# Nanobody edits against a phage tail fibre protein

The target is a phage tail fibre protein N-terminal domain-containing protein from the Klebsiella/Raoultella group.

Target sequence: MSKKFSAILTAQGAERLAAAAVKGIPLGITHMAVGDGGGVLPVPSPDQTALINEQYRAPLNRLVIADQAANVIRAEMIMPSQAGGFWIREAALFDETGICLAVANLPESYKPLLAEGSGRFQVINIWLMVSQTADVQMIADPSVILATVEEVRRAGNNAKDYADDIVSTLENETREAITSAVSTAIREFWEAENPVGTVRFYSQHVDPNERYPWSTWTYTGENRTLRVAKSGRFERRRHRRQRYGHPAAGESSRRAG

Starting nanobody (both chains are numbered sequentially): QVQLQESGGGLEQPGGSLRLSCATSGVDFRIYLEGWYRQAPGKQRELVATFASSGSTEYADFVEGRFTISRDNAKNTVYLQMNGLRPEDTAVYYCHAFVYLPGEPGNRHYWGQGTQVTVSS

Backbone model:
């Protein structure tokens, strides 16, 4: 989708990584935080020492090699259902002393609270390029992984249920909209075909007031023979004047009601 | 684009000195960390020294106080002063820069082409 999402080392992070490399002691990246960017999607800056507007911070659940050849690590934090009520637009990584080592922007997403009726687990991942993966201390706790798998399974089921509810609602709303649009179109077409003054002949016993209750029809021409008036006449040939223009009977009164 | 150009390598006697230079050129970049790496034949490339934009320096243990990294900000050039050279210091020395390019995703790592340092045994 967009290529404007990135994770970068901060200036402090680059210094700490270099120090780890020369001392042979892997750098401890221990915590992740997320924030709302101050209401807009931020652009990460190497000069940052904190998130623009931090909303949640927790220890990493995993820190692993994502691509050893490219020196990419992946940091993972799982946000529980009890954390939420904010937009997530940015994330950052920290050491145990709270120094900001990396910052990232993230695709905007809203994390609801459990109390809002749809609190769910959310997994936040940061892929970060480092100089060497050996300079970073990895985190892969099997007990955290097992708990994380159960939490992810539960969150997946909740997400499926939420999606099913949304789809069902949309299906119902779409069906109602289609039904209404069709009914309106049919009625509008009928109105165009049956303006006030329309005369209909029926060979069946049909009461148009029953069939079309939104309109009013009057029975006309009882015991009379209808005659079609001659159009465009009285011209040139006949010197006798006969005129009837009388089709008052059978007029529709839809305008009155 | 950022480009790094090393110079100052050559042949020296044990106990001698060399000064390596790395000039950085390009537009719209900020350097956060610079360093020197070396690679001897058949060995892995190893970090020798770093210079951070903060002015902080770090050295590998094998340097043992013999090398000094410094920077001339006006020339965008980082130096490695190498004193007390030993035959074990024979290697190709590479300049490295860790930079930020505004508007580009992620950090960028740039490497020079390398300059040969040979210390006769």

All structures and binding effects described here are computed predictions rather than measurements.

## The CDR2 edge

Round 1 makes E58R and Y59F in CDR2, and the variant is predicted to bind more weakly than the starting design. The edits reverse a charge and remove a hydroxyl. Neither design settles into a reliable pose, so contacts cannot explain the difference, and the start remains the working design.

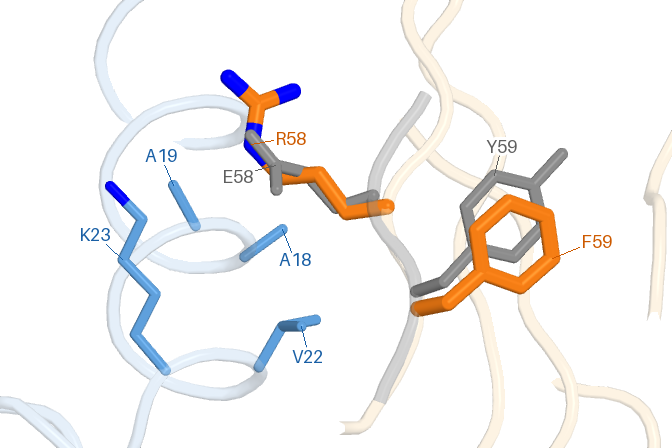
E58R and Y59F with target A18, A19, V22 and K23, showing old side chains in gray, new ones in orange and target residues in blue. Dashes in these pictures mark polar contacts in a single prediction; a bond that most other predictions lack is treated as absent in the text.

Round 2 pairs T50V with E58D, also in CDR2, and predicted binding is tighter. A defined pose emerges, with V50 against target V22 and D58 against target A19 and V22. A nonpolar valine and a shorter acid may fit this helical surface better, though their effects cannot be separated. Both edits enter the working design.

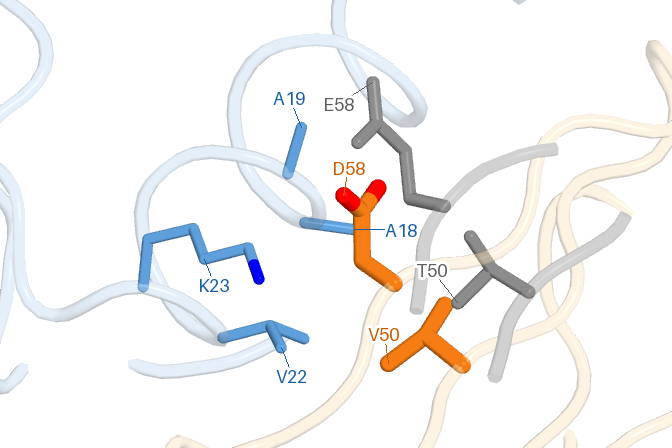
E58D and T50V with target A18, A19, V22 and K23.

## CDR1 and CDR2 along the target helix

Round 3 combines Y32Q in CDR1 with S53G, S54M and Y59V in CDR2, giving much weaker predicted binding. In the working design, Y32 hydrogen-bonds to the backbone of target L9 and rests against L9, T10, A11, A14 and P46. Binder S54 hydrogen-bonds to target E15, the Y59 backbone bonds to target K23, and S53 has no stable partner. Glutamine may be too polar at 32, and methionine lacks the hydroxyl of S54. The variant has no reliable pose and is dropped.

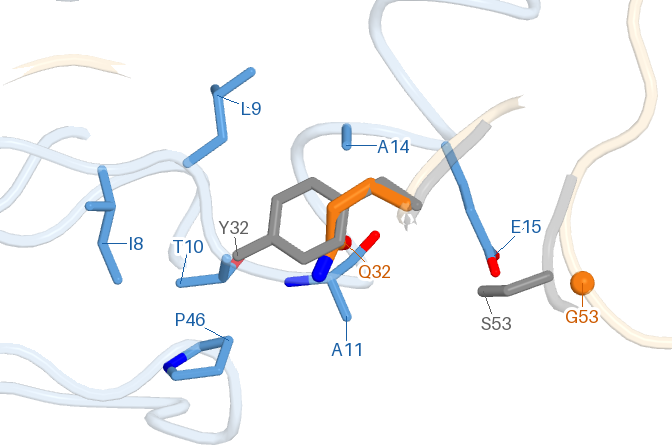
Y32Q and S53G, overlaid on the earlier pose, with target L9, A11, A14, E15 and P46.

With Y32H, A52V, S54N and the CDR3 edit G106Y, round 4 is predicted to bind far more weakly. Binder A52 sits against target E15, while G106 only grazes target I8. Larger side chains at 52 and 54 could crowd the helix, but the pose becomes uncertain and no single cause can be assigned. None of the edits is kept.

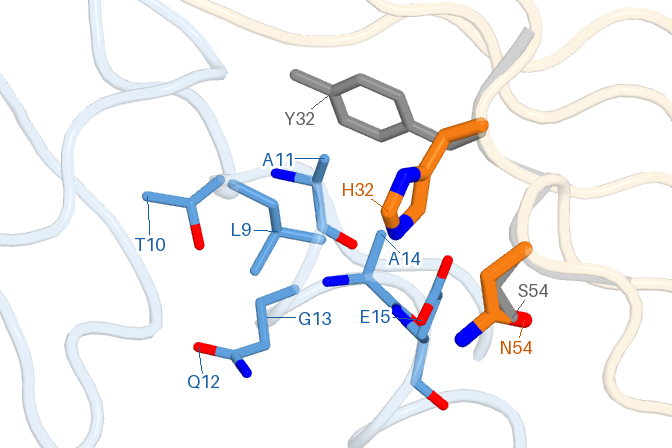
Y32H and S54N, overlaid on the earlier pose, with target L9, A11, A14 and E15.

## CDR3 and the neighbouring loops

Round 5 tests H109F alone in CDR3, and predicted binding weakens. H109 lies against target N71, M129 and S131 and hydrogen-bonds to the V130 backbone. The phenylalanine side chain cannot form that bond and instead meets target D135 and V136. The pose shifts, separating binder Y32, F98 and Y100 from target A14, V130 and I8, respectively. A polar side chain at 109 probably helps hold the binder in register, and H109 stays.

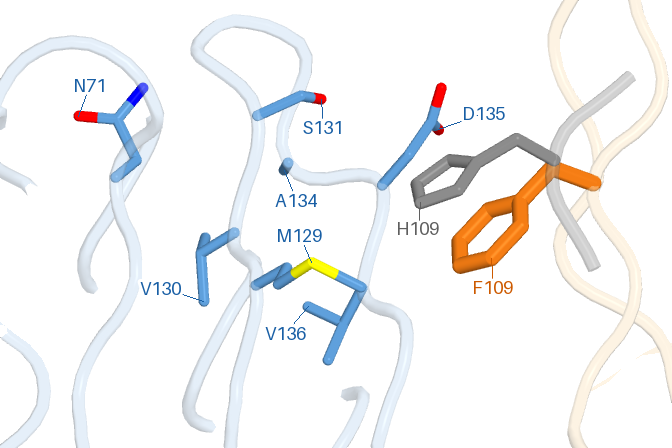
H109F with target N71, M129, V130, S131, D135 and V136.

Round 6 brings together R30Q in CDR1 and Y100P, P105S and N107T in CDR3, for a variant expected to bind much more weakly. R30 forms a salt bridge with target D47, and both R30 and Y100 lean on target P46. Y100 and N107 pack against target I8, N107 bonds to the L9 backbone, and P105 makes only glancing contact. Removing the charge, ring and amide together plausibly explains why no dependable pose remains. The edits are discarded.

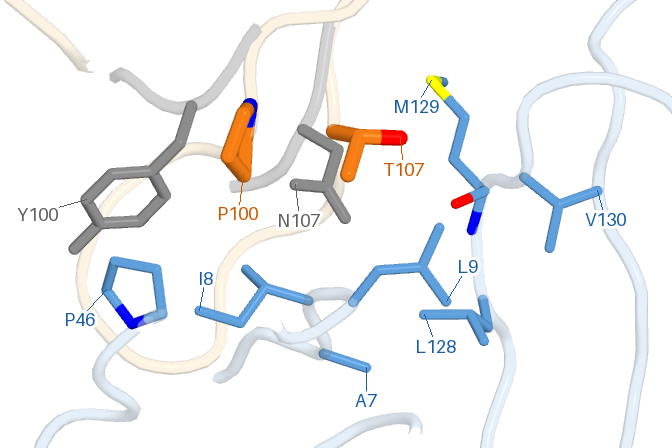
N107T and Y100P, overlaid on the earlier pose, with target I8, L9 and P46.

The lone CDR2 edit of round 7, S54E, is predicted to weaken binding sharply. The serine that hydrogen-bonds to target E15 becomes a longer, negatively charged residue, and the pose is no longer defined. Loss of the hydroxyl and repulsion between the glutamates are likely causes. S54 is retained.

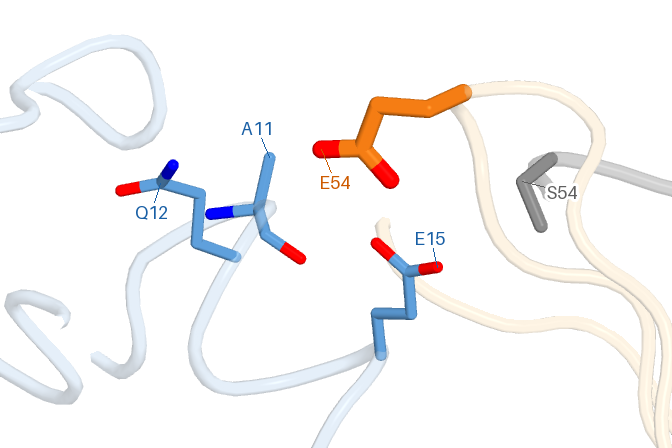
S54E with target A11, Q12 and E15.

Round 8 spans the CDRs with R30Y, V50M, F98W and H109V, and predicted binding is far weaker. F98, in CDR3, occupies a nonpolar patch formed by target L9, A14, M129 and V130, where tryptophan may be too large. The other edits remove the charge facing target D47, lengthen the side chain facing V22 and take away the hydrogen-bonding group facing V130. No reliable pose distinguishes these possibilities, and the set is rejected.

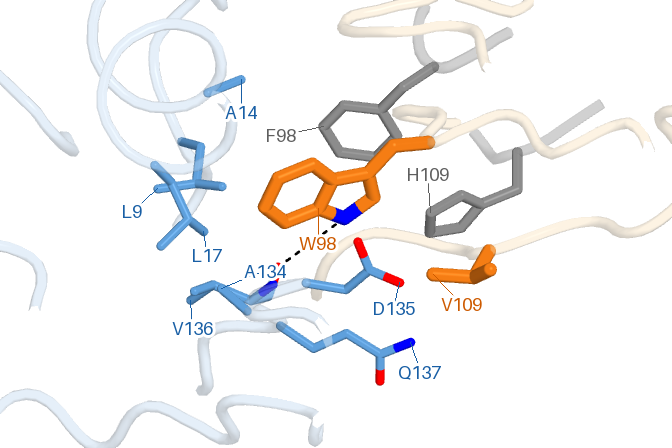
F98W and H109V with target L9, A14, L17, D135 and V136.

In round 9, L33I, S53A, F98M and N107T yield a variant predicted to bind much more weakly. L33, in CDR1, rests on target A14 and A18, and isoleucine's branch near the backbone may fit them poorly. Methionine lacks the flat ring of F98, and threonine may be too short to reach the target L9 backbone. Without a trustworthy pose these remain conjectures. The working design is unchanged.

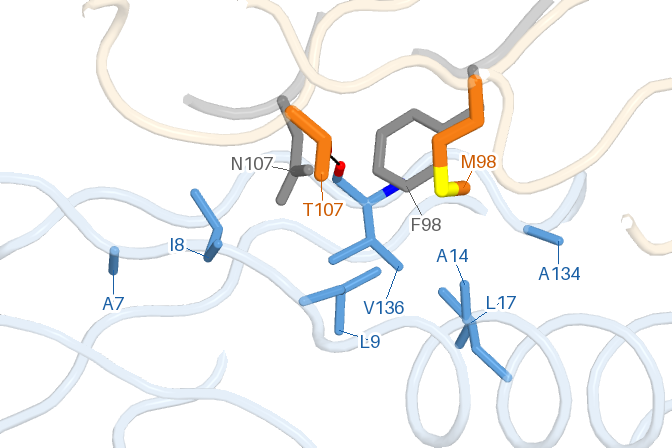
F98M and N107T with target I8, L9, A14 and L17.

Round 10 couples Y32K with N107S, and expected binding falls steeply. Both original residues hydrogen-bond to the backbone of target L9. Lysine brings charge to a largely nonpolar surface, while serine has less reach than asparagine. The pose is unresolved, and neither edit is adopted.

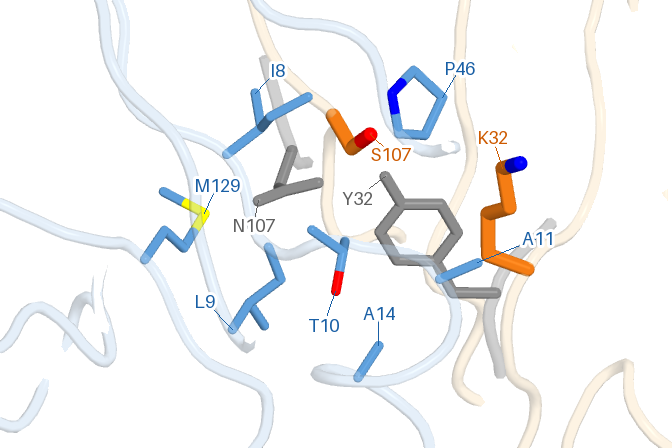
Y32K and N107S, overlaid on the earlier pose, with target I8, L9, A11, A14 and P46.

## The helix face and target P46

R30T and A52L, in round 11, are predicted to make binding weaker. T30 loses the arginine's hold on target P46 and D47. L52 still touches target E15, but binder Y32, L33 and V50 lose contact with target A14, A18 and V22, respectively. The larger leucine may push the helix away, although the missing salt bridge could equally account for the result. R30 and A52 stay.

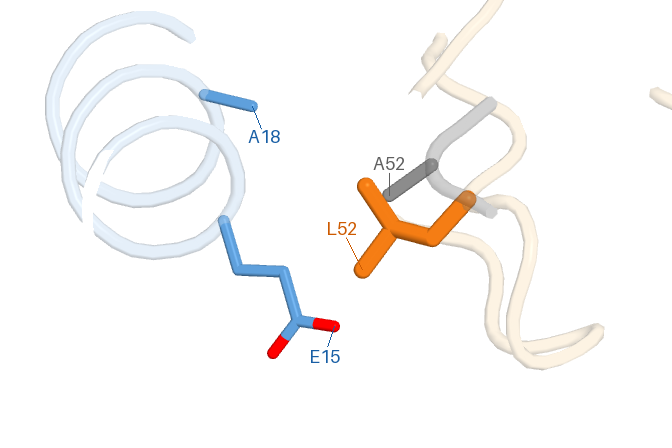
A52L with target E15 and A18.

Round 12 introduces Y59M in CDR2, leaving predicted binding about the same. The backbone hydrogen bond to target K23 gives way to faint contact with V22 and K23. That bond and the ring therefore seem to contribute little. The working design keeps Y59.

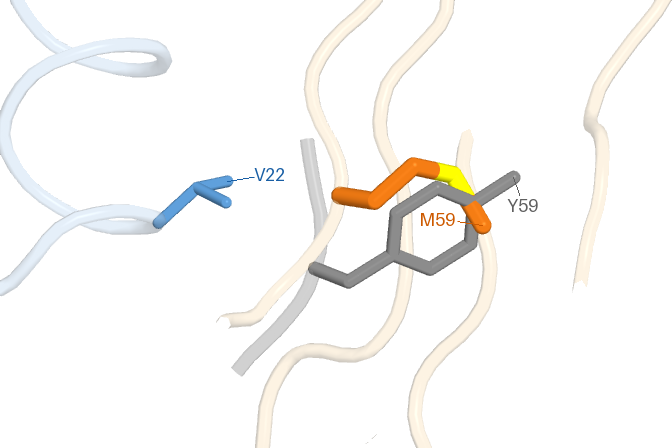
Y59M with target V22.

Round 13 makes the CDR1 edit Y32L, and the variant is predicted to bind far more tightly. Leucine keeps the contact with target P46 but gives up the tyrosine's other packing and its bond to the L9 backbone. Elsewhere, binder D61 gains a salt bridge with target K23. The local contacts do not explain so large a gain. A smaller nonpolar residue may let the binder seat better, consistent with the poor showing of variants carrying glutamine, histidine or lysine here. Y32L joins the working design.

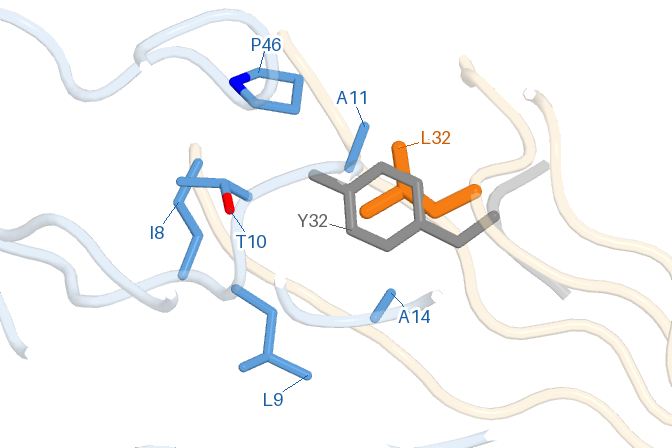
Y32L with target L9, T10, A11, A14 and P46.

## CDR3 and the margins of the site

Round 14 reverts a CDR2 position with V50T and adds G103E, G106I and H109D in CDR3. The variant is predicted to bind more tightly. Where H109 bonds to the target V130 backbone, D109 hydrogen-bonds to S131 and the Q132 backbone, again suggesting that this loop suits a polar partner. Position 103, previously unengaged, bonds through its backbone to target K4. T50 rests on target A18 as valine does before it, and I106 only brushes target I8.

Elsewhere, binder L33 gains contact with target T133, S56 with E15, and framework W111 a hydrogen bond to Q132. The contacts of binder Y59 with target K23 and of F98 with V130 lapse. No edit can be credited alone, and all four are carried forward.

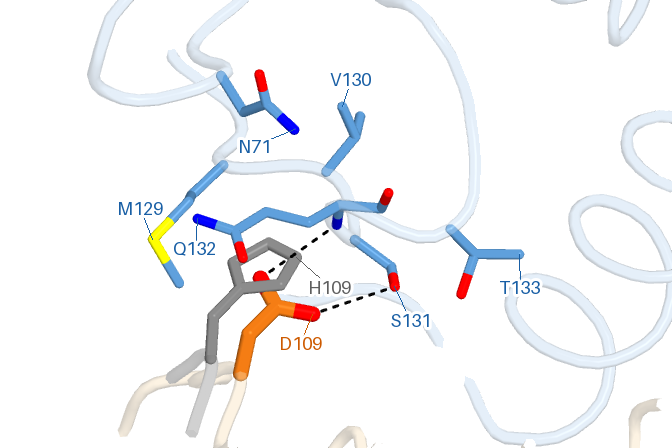
H109D with target M129, V130, S131, Q132 and T133.

After P105F in CDR3, round 15 shows essentially unchanged predicted binding. The backbone hydrogen bond to target S6 persists and the new ring reaches target V43, while binder R30 loses its packing on P46. The gain and loss may cancel. P105 remains.

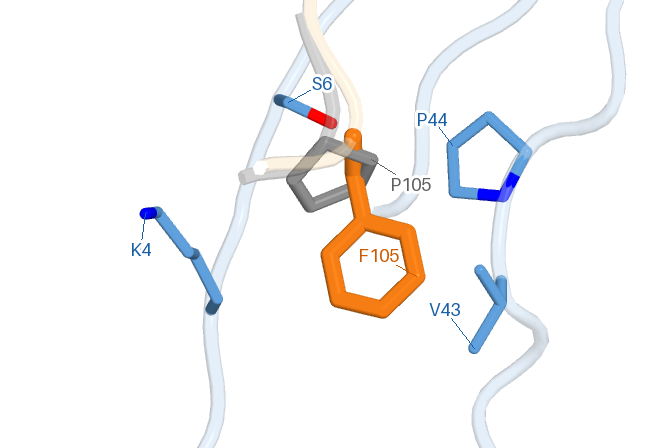
P105F with target K4, S6, V43 and P44.

Round 16 applies L32Y, S53G, S54A and D58E, and the variant is expected to bind much more weakly. L32 lies against target A11 and P46, D58 against A19 and V22, and S53 just grazes A11. The edits restore the larger starting residues at 32 and 58 and remove the S54 hydroxyl that bonds to target E15. Any of these could contribute to the loss of a defined pose, and none is kept.

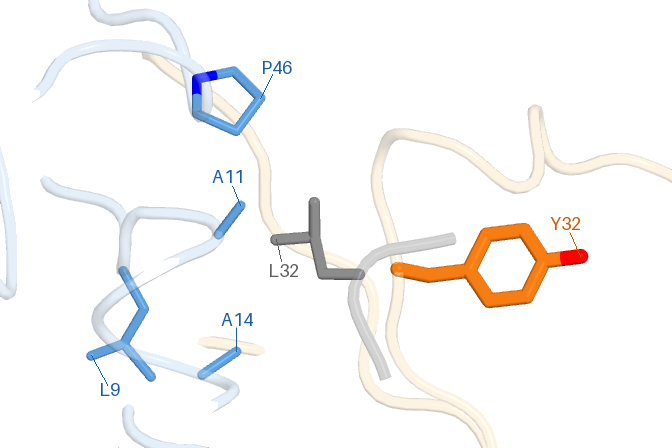
L32Y, overlaid on the earlier pose, with target L9, A11, A14 and P46.

## What the target wants from a binder

The best design is that of round 14, which differs from the start by Y32L, E58D, G103E, G106I and H109D. It has a well-defined modelled interface and is predicted to bind far more tightly than the start.

Final sequence: QVQLQESGGGLEQPGGSLRLSCATSGVDFRILLEGWYRQAPGKQRELVATFASSGSTDYADFVEGRFTISRDNAKNTVYLQMNGLRPEDTAVYYCHAFVYLPEEPINRDYWGQGTQVTVSS

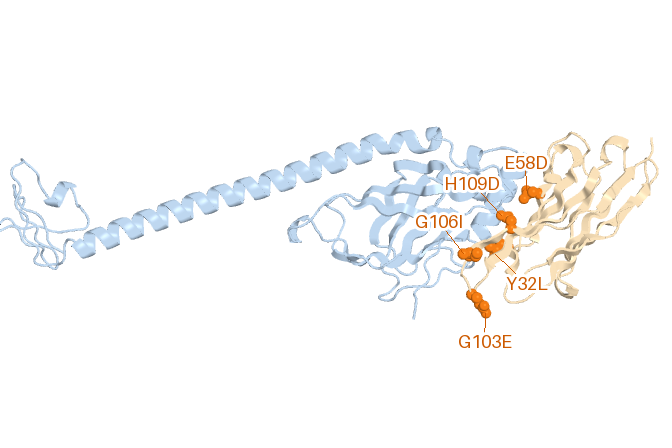
The final complex, with the target in pale blue, the binder in pale orange and side chains that differ from the start as orange spheres.

The predictions favor a compact nonpolar residue at binder position 32, beside target A11 and P46, and a small hydroxyl at 54, facing target E15. At 109 they favor a polar side chain that can hydrogen-bond to the target loop spanning V130 to Q132. These preferences have support from single edits.

Evidence from combined edits and modelled contacts favors short side chains along the target helix: alanine at binder position 52, serine at 56, threonine or valine at 50, and aspartate at 58. It also supports nonpolar L33 and F98 over the patch around target L9, A14 and A18, aromatic Y100 between target I8 and P46, the N107 amide at the target L9 backbone, and positively charged R30 opposite target D47. Framework residues complete the interface, with Y37 and W111 bonding to target T133 and Q132, and L47 covering target A21 and V22.

Binder positions 59 and 105 each tolerate a nonpolar replacement. The predictions argue against an acid at 54, phenylalanine at 109 and tyrosine at 32, and more tentatively against charge at 32, added bulk at 52 and removal of R30.